# Mutations in a minibinder against a bacterial SCP2 domain-containing protein

Target sequence: MTYEEFFSKVKETFMDADVSNITEHLAYQFNITGEAEGIFYVEVKEGKLYVEPYDYHDRDAMFTCSAENLIKIAQGKLDPILAVTLKKLKVDGNIDKALKLKSLIGGKKK

Starting binder sequence: HKLGKREARRRVMRVERKLEKTAKKLNVIHEGGSESPAAKRKLRPIRRALLRILKAARRVHKQVRPGSPSEHHIRLVIILIRMSLEMIN

Computed backbone of the complex, before any changes:
């Protein structure tokens, strides 16, 4: 799987999220390791979700994981808290804001 | 009463290893569907283990220097334990 194929799948999955209930500005940098290596950011701003294949320097938190683990997390197949605990997802930055990623994934469109 | 750097790291890592072992068990149950009566019976000892690990983690947190790498590490461990307990409930 190429980075482009991976990113397209991840963006499609994240864009299913219902973020209208998120009033806080959230910015996450994702660093993908191994196969499909690359970066992207996820941002919630003014009730809108942005997923772009670029760096985000003023991020609240940075996540590092494999492409496979991120896909599982985005699909709700791997809980983000367990992923961090089992070291399948590395977190740097604001921990309290980072863990709100779970709410983003759980807030799928009705 | 604060621990030295090496002892603080050692104690934080011990708590973390206990959490990781327990989280592996929780992850297996989570992947298999956690709503069955059988899954709920398996969760009871996991909840008890997480509560014991939380007590140990809070004790270590009191013993490490504020602002140290060990304090940041044990704070993350405590948050992960609490969120894991919340997941079970």
């Amino acid at each position: 799987m190429t980075y482009e194929e991976f990113f397209s799948k991840v963006k499609e999955t994240f864009m299913d999220a219902d973020v209208s209930n998120i009033t806080e500005h959230l910015a996450y940098q994702f660093n993908i390791t191994g196969e499909a290596e690359g970066i992207f950011y996820v941002e919630v701003k003014e009730g809108k979700l942005y997923v772009e294949p670029y760096d985000y320097h003023d991020r609240d938190a940075m996540f590092t994981c494999s492409a496979e683990n991120l896909i599982k997390i985005a699909q709700g197949k791997l809980d983000p808290i367990l992923a961090v605990t089992l070291k399948k997802l590395k977190v740097d930055g604001n921990i309290d804001k980072a863990l709100k990623l779970k709410s983003l994934i759980g807030g799928k469109k009705k | 009463h604060k621990l030295g750097k090496r002892e603080a790291r050692r104690r934080v890592m011990r708590v973390e290893r206990k959490l990781e072992k327990t989280a592996k068990k929780l992850n297996v149950i989570h992947e298999g569907g956690s709503e069955s009566p059988a899954a709920k019976r398996k969760l009871r000892p996991i909840r008890r283990a997480l509560l014991r690990i939380l007590k140990a983690a809070r004790r270590v947190h009191k013993q490490v220097r504020p602002g140290s790498p060990s304090e940041h590490h044990i704070r993350l461990v405590i948050i992960l334990i609490r969120m894991s307990l919340e997941m079970i409930n």

All structures and effects described here come from computation rather than experiment.

## Where helices 3 and 1 meet the target

Problem: Would an L80H variant bind better or worse than the starting design?

Solution: Far worse; predicted binding drops sharply. Leu80, on binder helix 3, rests against target Val84, and with histidine the binder cannot be placed reliably. A polar ring probably suits this nonpolar spot poorly. The starting design remains the incumbent, the best so far.

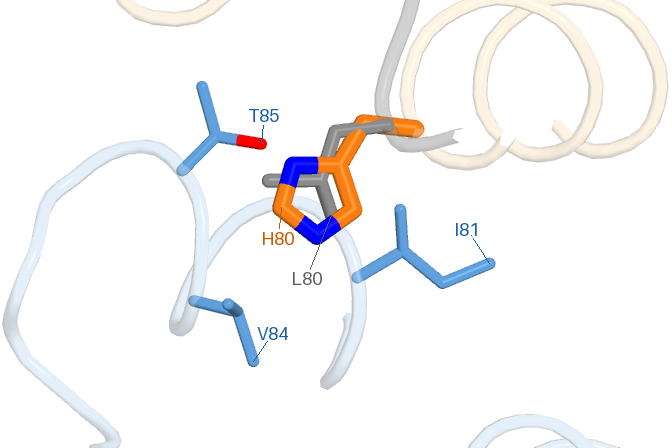
L80H near target Ile81, Val84 and Thr85, with the old side chain gray, the new one orange and target residues blue. In every panel, a dashed line is a polar contact in that particular model; some don't hold up in repeat predictions, and the text doesn't count them.

Problem: How does I79G change binding?

Solution: It leaves predicted binding about as is, so it is not kept. Ile79 on binder helix 3 leans on target Leu99, which glycine hardly reaches. Binder Leu76 gains a contact with target Val91, perhaps offsetting the loss.

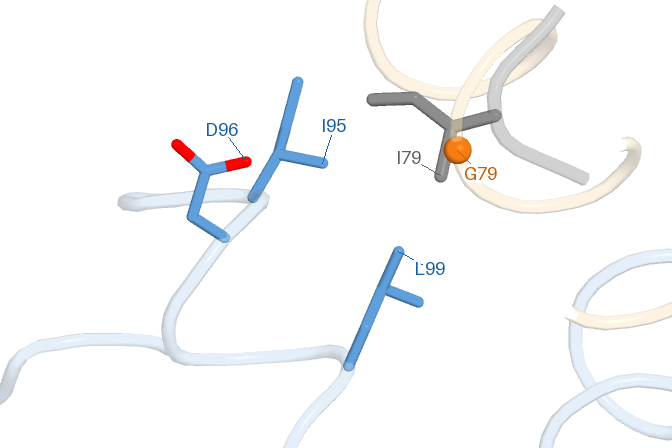
I79G beside target Ile95, Asp96 and Leu99.

Problem: Is A23G favourable or unfavourable for binding?

Solution: Favourable, by prediction, and this variant becomes the incumbent. Ala23 on binder helix 1 sits against target Thr85 and Leu86, whereas glycine only grazes them and Leu82. Elsewhere, binder His72 now meets target Ile95. Removing the methyl group may let the helices settle more comfortably.

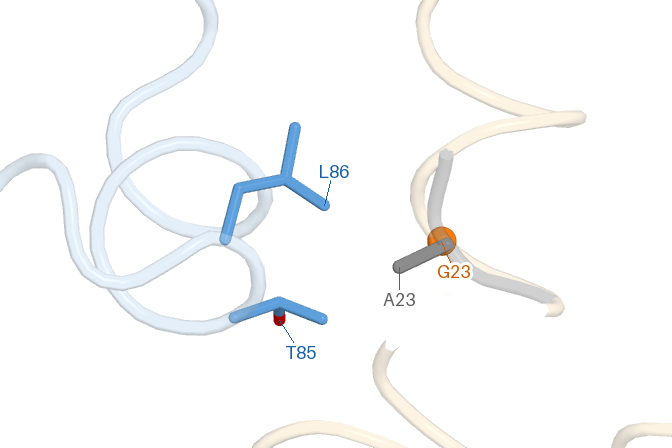
A23G beside target Thr85 and Leu86.

Problem: With A23G in place, does an I79G variant bind better or worse than the incumbent?

Solution: Better; predicted binding improves, and the incumbent becomes A23G/I79G. Glycine again gives up most contact with target Leu99, but now binder Met83 gains packing against target Lys102. The value of this mutation appears to depend on the rest of the binder.

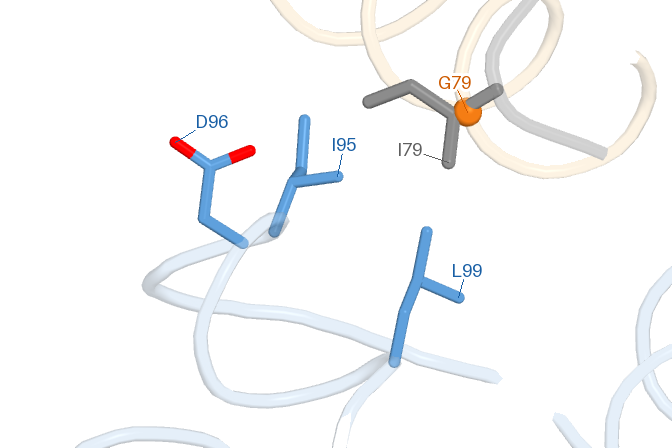
I79G with target Ile95, Asp96 and Leu99.

Problem: What does I81T do to binding?

Solution: It leaves modelled binding much as it was and is not carried forward. Neither isoleucine nor threonine at this position on binder helix 3 touches the target consistently, which probably explains the indifference.

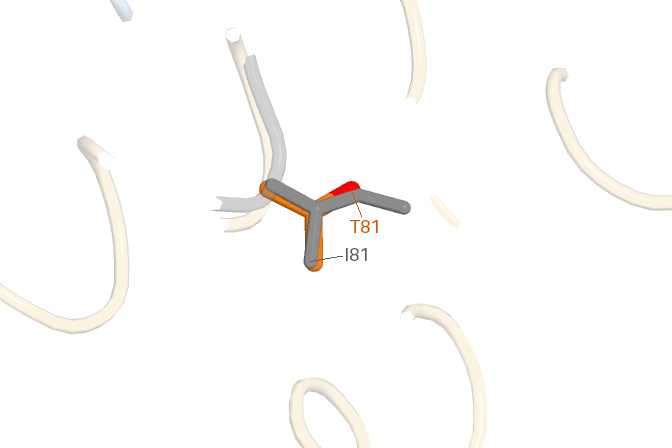
I81T, with no target residue close enough to draw.

## Around the target's Val84, Thr85 and Ile95

Problem: Is L76R favourable or unfavourable?

Solution: Strongly unfavourable in the prediction, so leucine stays. Leu76 on binder helix 3 lies against target Val84 and Ile95. Arginine trades that nonpolar packing for a hydrogen bond to the backbone of target Val91.

Binder His72 also loses its hydrogen bond to the target's Gly93 backbone and its contact with Ile95, and binder Arg75 loses its salt bridge to target Asp96. A new contact between binder Met87 and target Ile81 apparently cannot compensate.

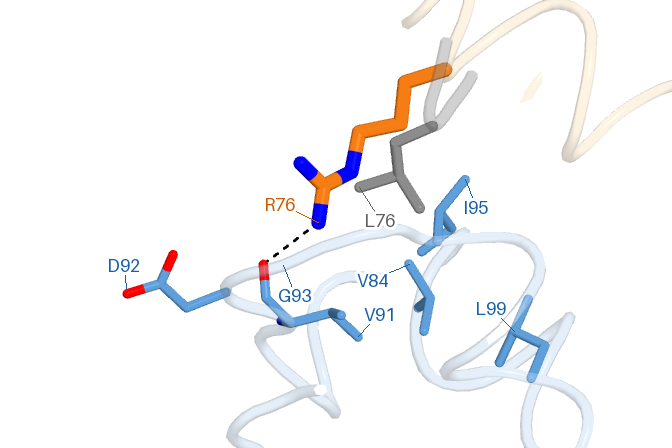
L76R among target Val84, Val91, Gly93 and Ile95.

Problem: Would an E20T variant bind better or worse than the incumbent?

Solution: Far worse; computed binding falls steeply, and the mutation is dropped. Glu20 on binder helix 1 only brushes target Thr85, Leu86 and Lys87. Threonine packs against Thr85 and hydrogen-bonds to it, but the binder shifts. Despite other new contacts along helix 1, binder Glu16 loses its salt bridge to target Lys87, and binder Lys24 leaves target Leu86. Those losses probably outweigh the gains.

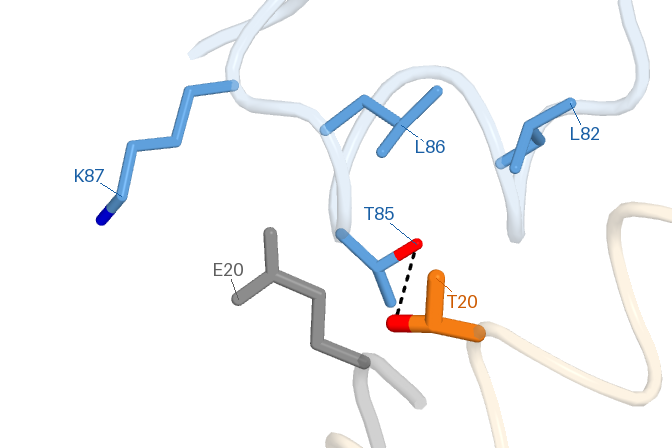
E20T near target Leu82, Thr85, Leu86 and Lys87.

Problem: How does L76F change binding?

Solution: It severely erodes predicted binding and is rejected. Phenylalanine still touches target Val84 and Ile95, yet binder His72 loses its hold on target Gly93 and Ile95. Arginine had the same effect on His72, suggesting that larger side chains here disturb it, whether charged or nonpolar.

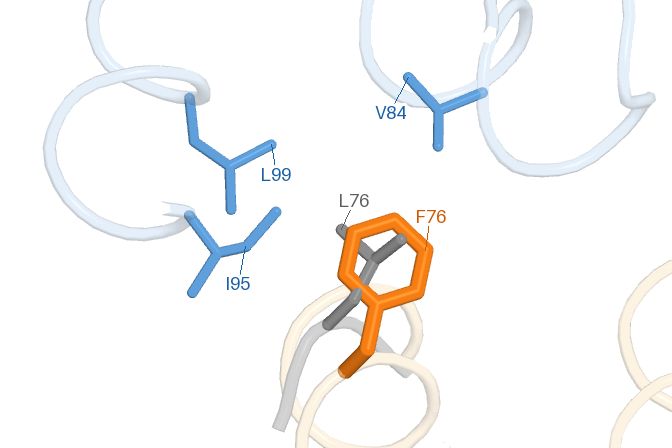
L76F beside target Val84, Ile95 and Leu99.

Problem: Is L80I favourable or unfavourable?

Solution: Very unfavourable, as modelled, so Leu80 stays. Isoleucine keeps the contact with target Val84 and adds Thr85. However, binder His72 loses its hydrogen bond to target Gly93, and binder Met83 parts from target Lys102. Isoleucine branches closer to the backbone than leucine, so shape seems to matter here as well as hydrophobicity.

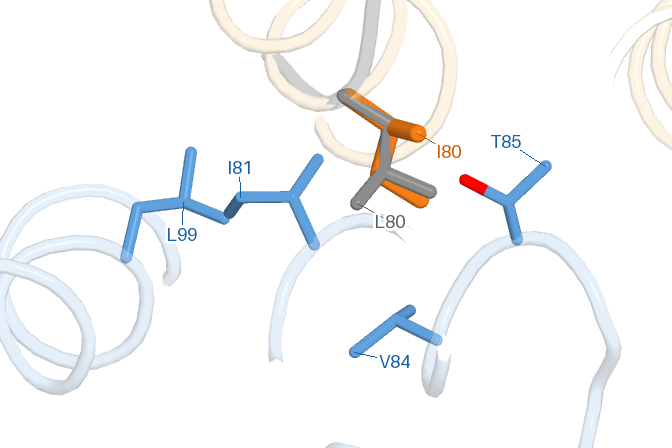
L80I among target Ile81, Val84, Thr85 and Leu99.

Problem: Does an R75N variant bind better or worse than the incumbent?

Solution: Neither; predicted binding is about the same, and the incumbent stands. Arg75 on binder helix 3 lies along target Ile95 and pairs with the negative charge of target Asp96. The shorter, neutral asparagine loses that salt bridge and scarcely reaches Ile95, while binder His72 loses its bond to target Gly93. These links seem dispensable, so the missing His72 hydrogen bond alone is unlikely to explain the earlier drops.

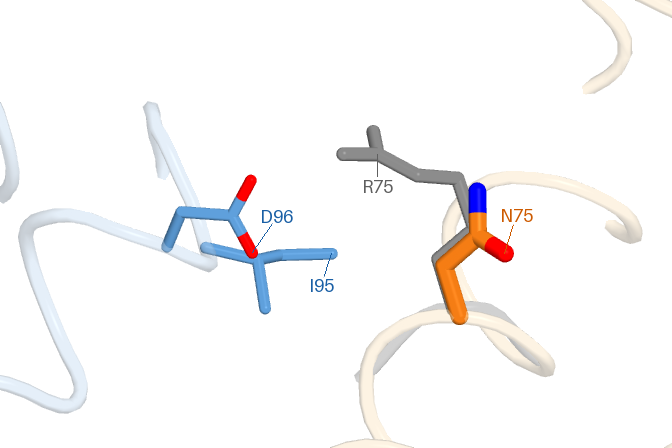
R75N beside target Ile95 and Asp96.

Problem: What does E20R do to binding?

Solution: It greatly erodes computed binding and is discarded. Arginine presses on target Thr85 and Leu86, which glutamate only skims, and the binder shifts. Binder Asn27 and His30 gain hydrogen bonds to target Asp79, and binder Leu19 reaches target Ile81. As with threonine, though, binder Glu16 and Lys24 lose target Lys87 and Leu86, respectively. Closer engagement at position 20 seems to pull helix 1 out of its preferred seat.

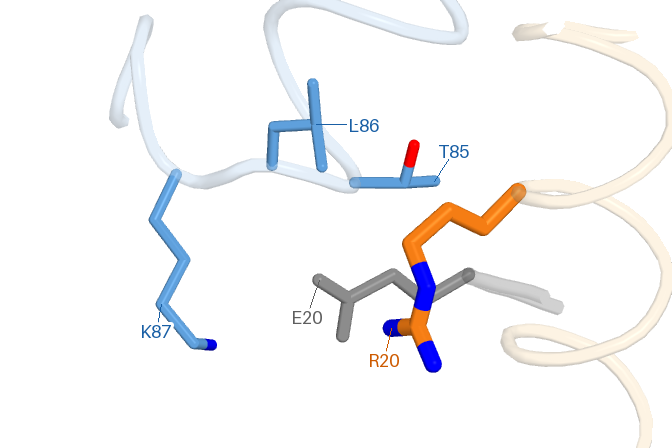
E20R near target Thr85, Leu86 and Lys87.

## The binder's loop and helix 1

Problem: Is S34M favourable or unfavourable?

Solution: Favourable in the prediction, and this step makes A23G/S34M/I79G the incumbent. Position 34 lies in a binder loop, where neither serine nor methionine keeps in touch with the target. The contacts do not explain the gain.

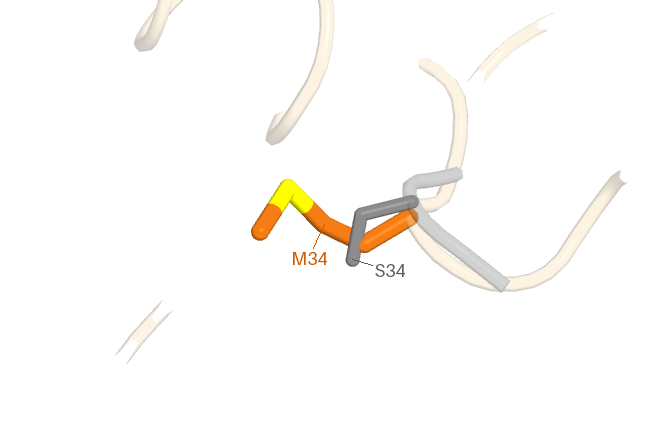
S34M, with no target residue near enough to show.

Problem: Would an L26F variant bind better or worse than the incumbent?

Solution: Neither; it is expected to bind about equally, and leucine stays. Both side chains reach from binder helix 1 to target Leu82, so this nonpolar contact seems to tolerate a ring. Binder Met87 meanwhile exchanges target Leu82 for Ile81 and Lys102.

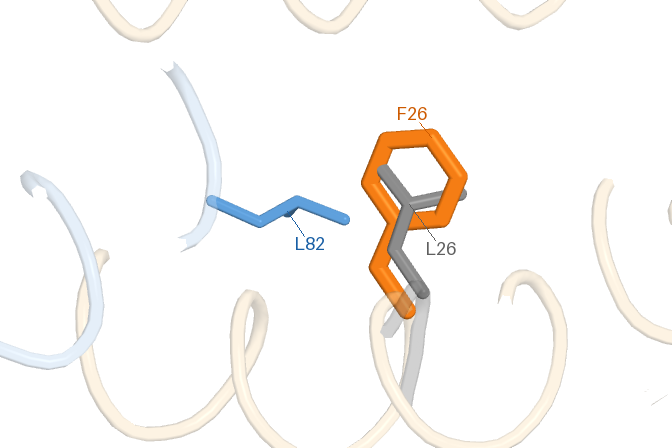
L26F beside target Leu82.

Problem: How does M34L change binding?

Solution: It leaves predicted binding essentially as is, so Met34 remains. Leucine also makes no lasting target contact from this loop position. Whatever methionine contributes does not seem unique to it.

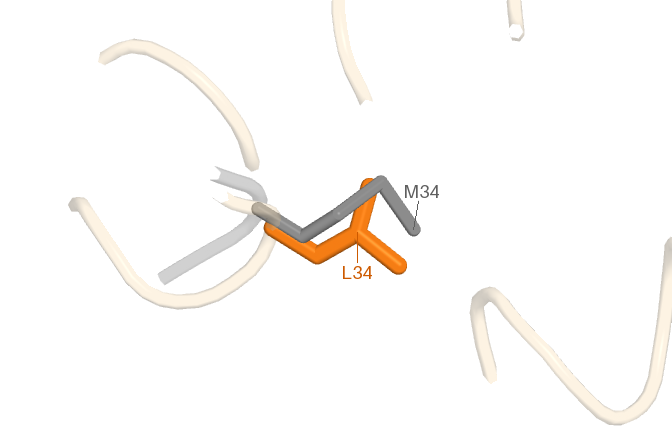
M34L, with no target residue close enough to draw.

Problem: Is L19T favourable or unfavourable?

Solution: Neither; it looks neutral in the model and is not adopted. Leu19 on binder helix 1 rests on target Thr85, which the smaller threonine only just reaches. Binder Glu20 gains packing against target Leu86, possibly making up the difference.

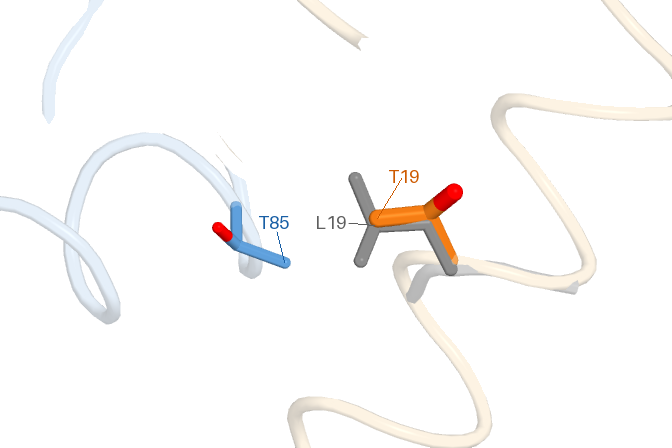
L19T beside target Thr85.

## Along helix 3

Problem: Does an M87V variant bind better or worse than the incumbent?

Solution: Far worse; predicted binding drops heavily, so methionine stays. Binder Met87 lies against target Asp79 and Leu82, whereas valine makes only glancing contact with target Asp79 and Lys102. Binder His72 also loses its bond to target Gly93, and binder Arg75 its packing against target Ile95. The short, branched valine probably lacks the reach needed here.

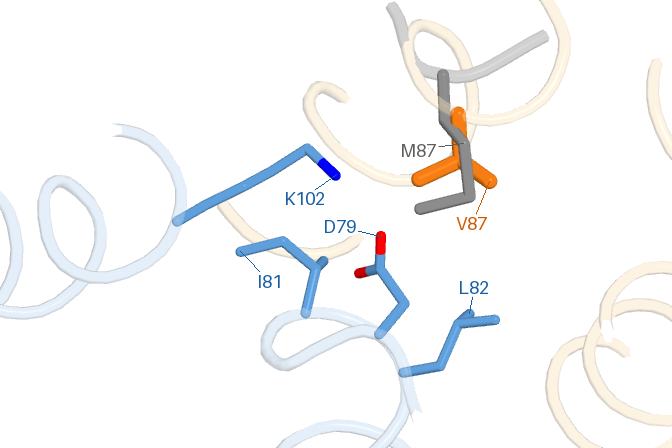
M87V among target Asp79, Ile81, Leu82 and Lys102.

Problem: What does I81T do to binding now that S34M is present?

Solution: It again leaves computed binding about unchanged and is not kept. Binder position 81 has no steady target partner with either side chain. Binder Arg75 stops packing against target Ile95, at no evident cost.

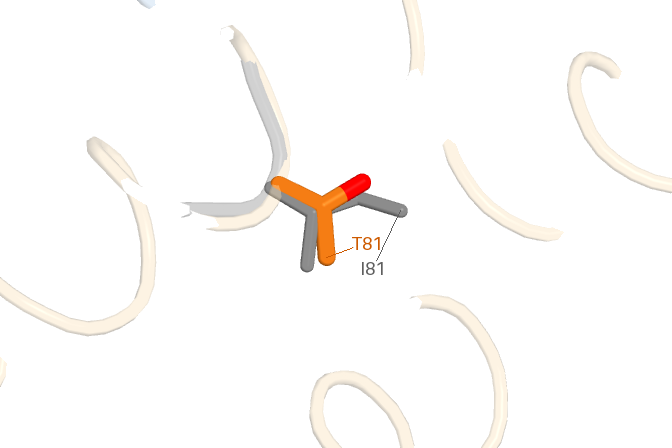
I81T, with no target residue near enough to show.

Problem: Is L80W favourable or unfavourable?

Solution: Strongly unfavourable, by prediction, and the incumbent stands. Leucine fits against target Val84, while tryptophan yields no dependable bound arrangement. Its double ring is probably too bulky for a site that also tolerates neither histidine nor isoleucine.

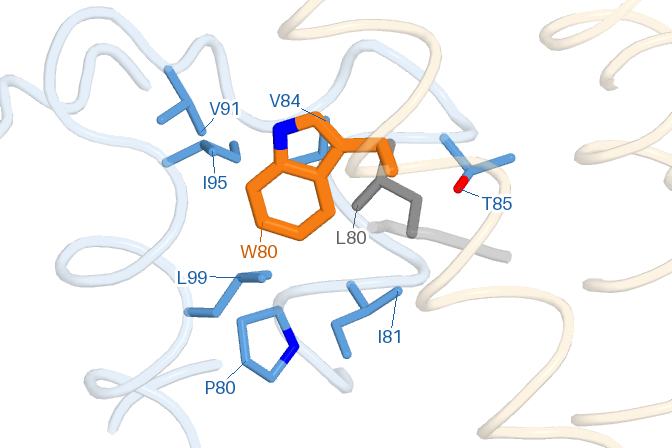
L80W among target Ile81, Val84, Thr85, Val91, Ile95 and Leu99.

## The whole interface

The best design is A23G/S34M/I79G, which is predicted to bind far better than the start.

Its sequence: HKLGKREARRRVMRVERKLEKTGKKLNVIHEGGMESPAAKRKLRPIRRALLRILKAARRVHKQVRPGSPSEHHIRLVIGLIRMSLEMIN

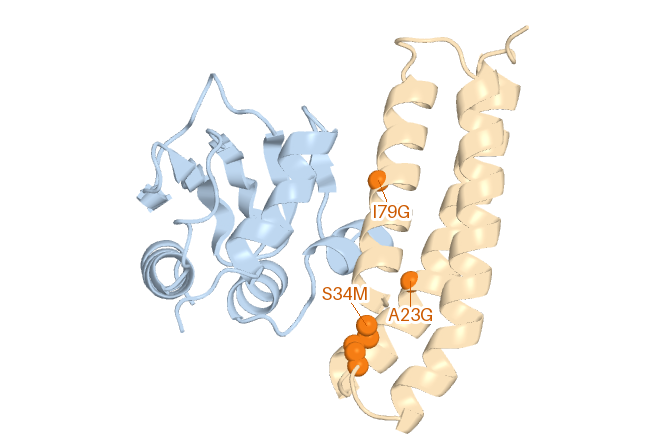
The final complex, with the target pale blue, the binder pale orange and the side chains that differ from the start as orange spheres.

The predictions favour closely fitted nonpolar side chains on binder helix 3: Leu76 against target Ile95, Leu80 against target Val84, and the long, flexible Met87 against target Asp79 and Leu82. Binder Met83 adds packing against target Ile81 and Lys102, and binder His72 meets target Gly93 and Ile95, though no step mutates either.

On helix 1, they favour keeping Glu20 and the placement in which binder Glu16 pairs with target Lys87 and binder Lys24 touches target Leu86. Binder Leu26, Asn27 and His30 cover target Leu82. Glycine is preferred at binder position 23 and, once that is present, at 79. Methionine or leucine suits loop position 34, for reasons the contacts do not reveal, while positions 19, 26, 75 and 81 tolerate the mutations tried.

The predictions argue against enlarging binder Leu76, reshaping Leu80, shortening Met87 to valine, or gaining contacts at position 20 at the price of shifting the binder.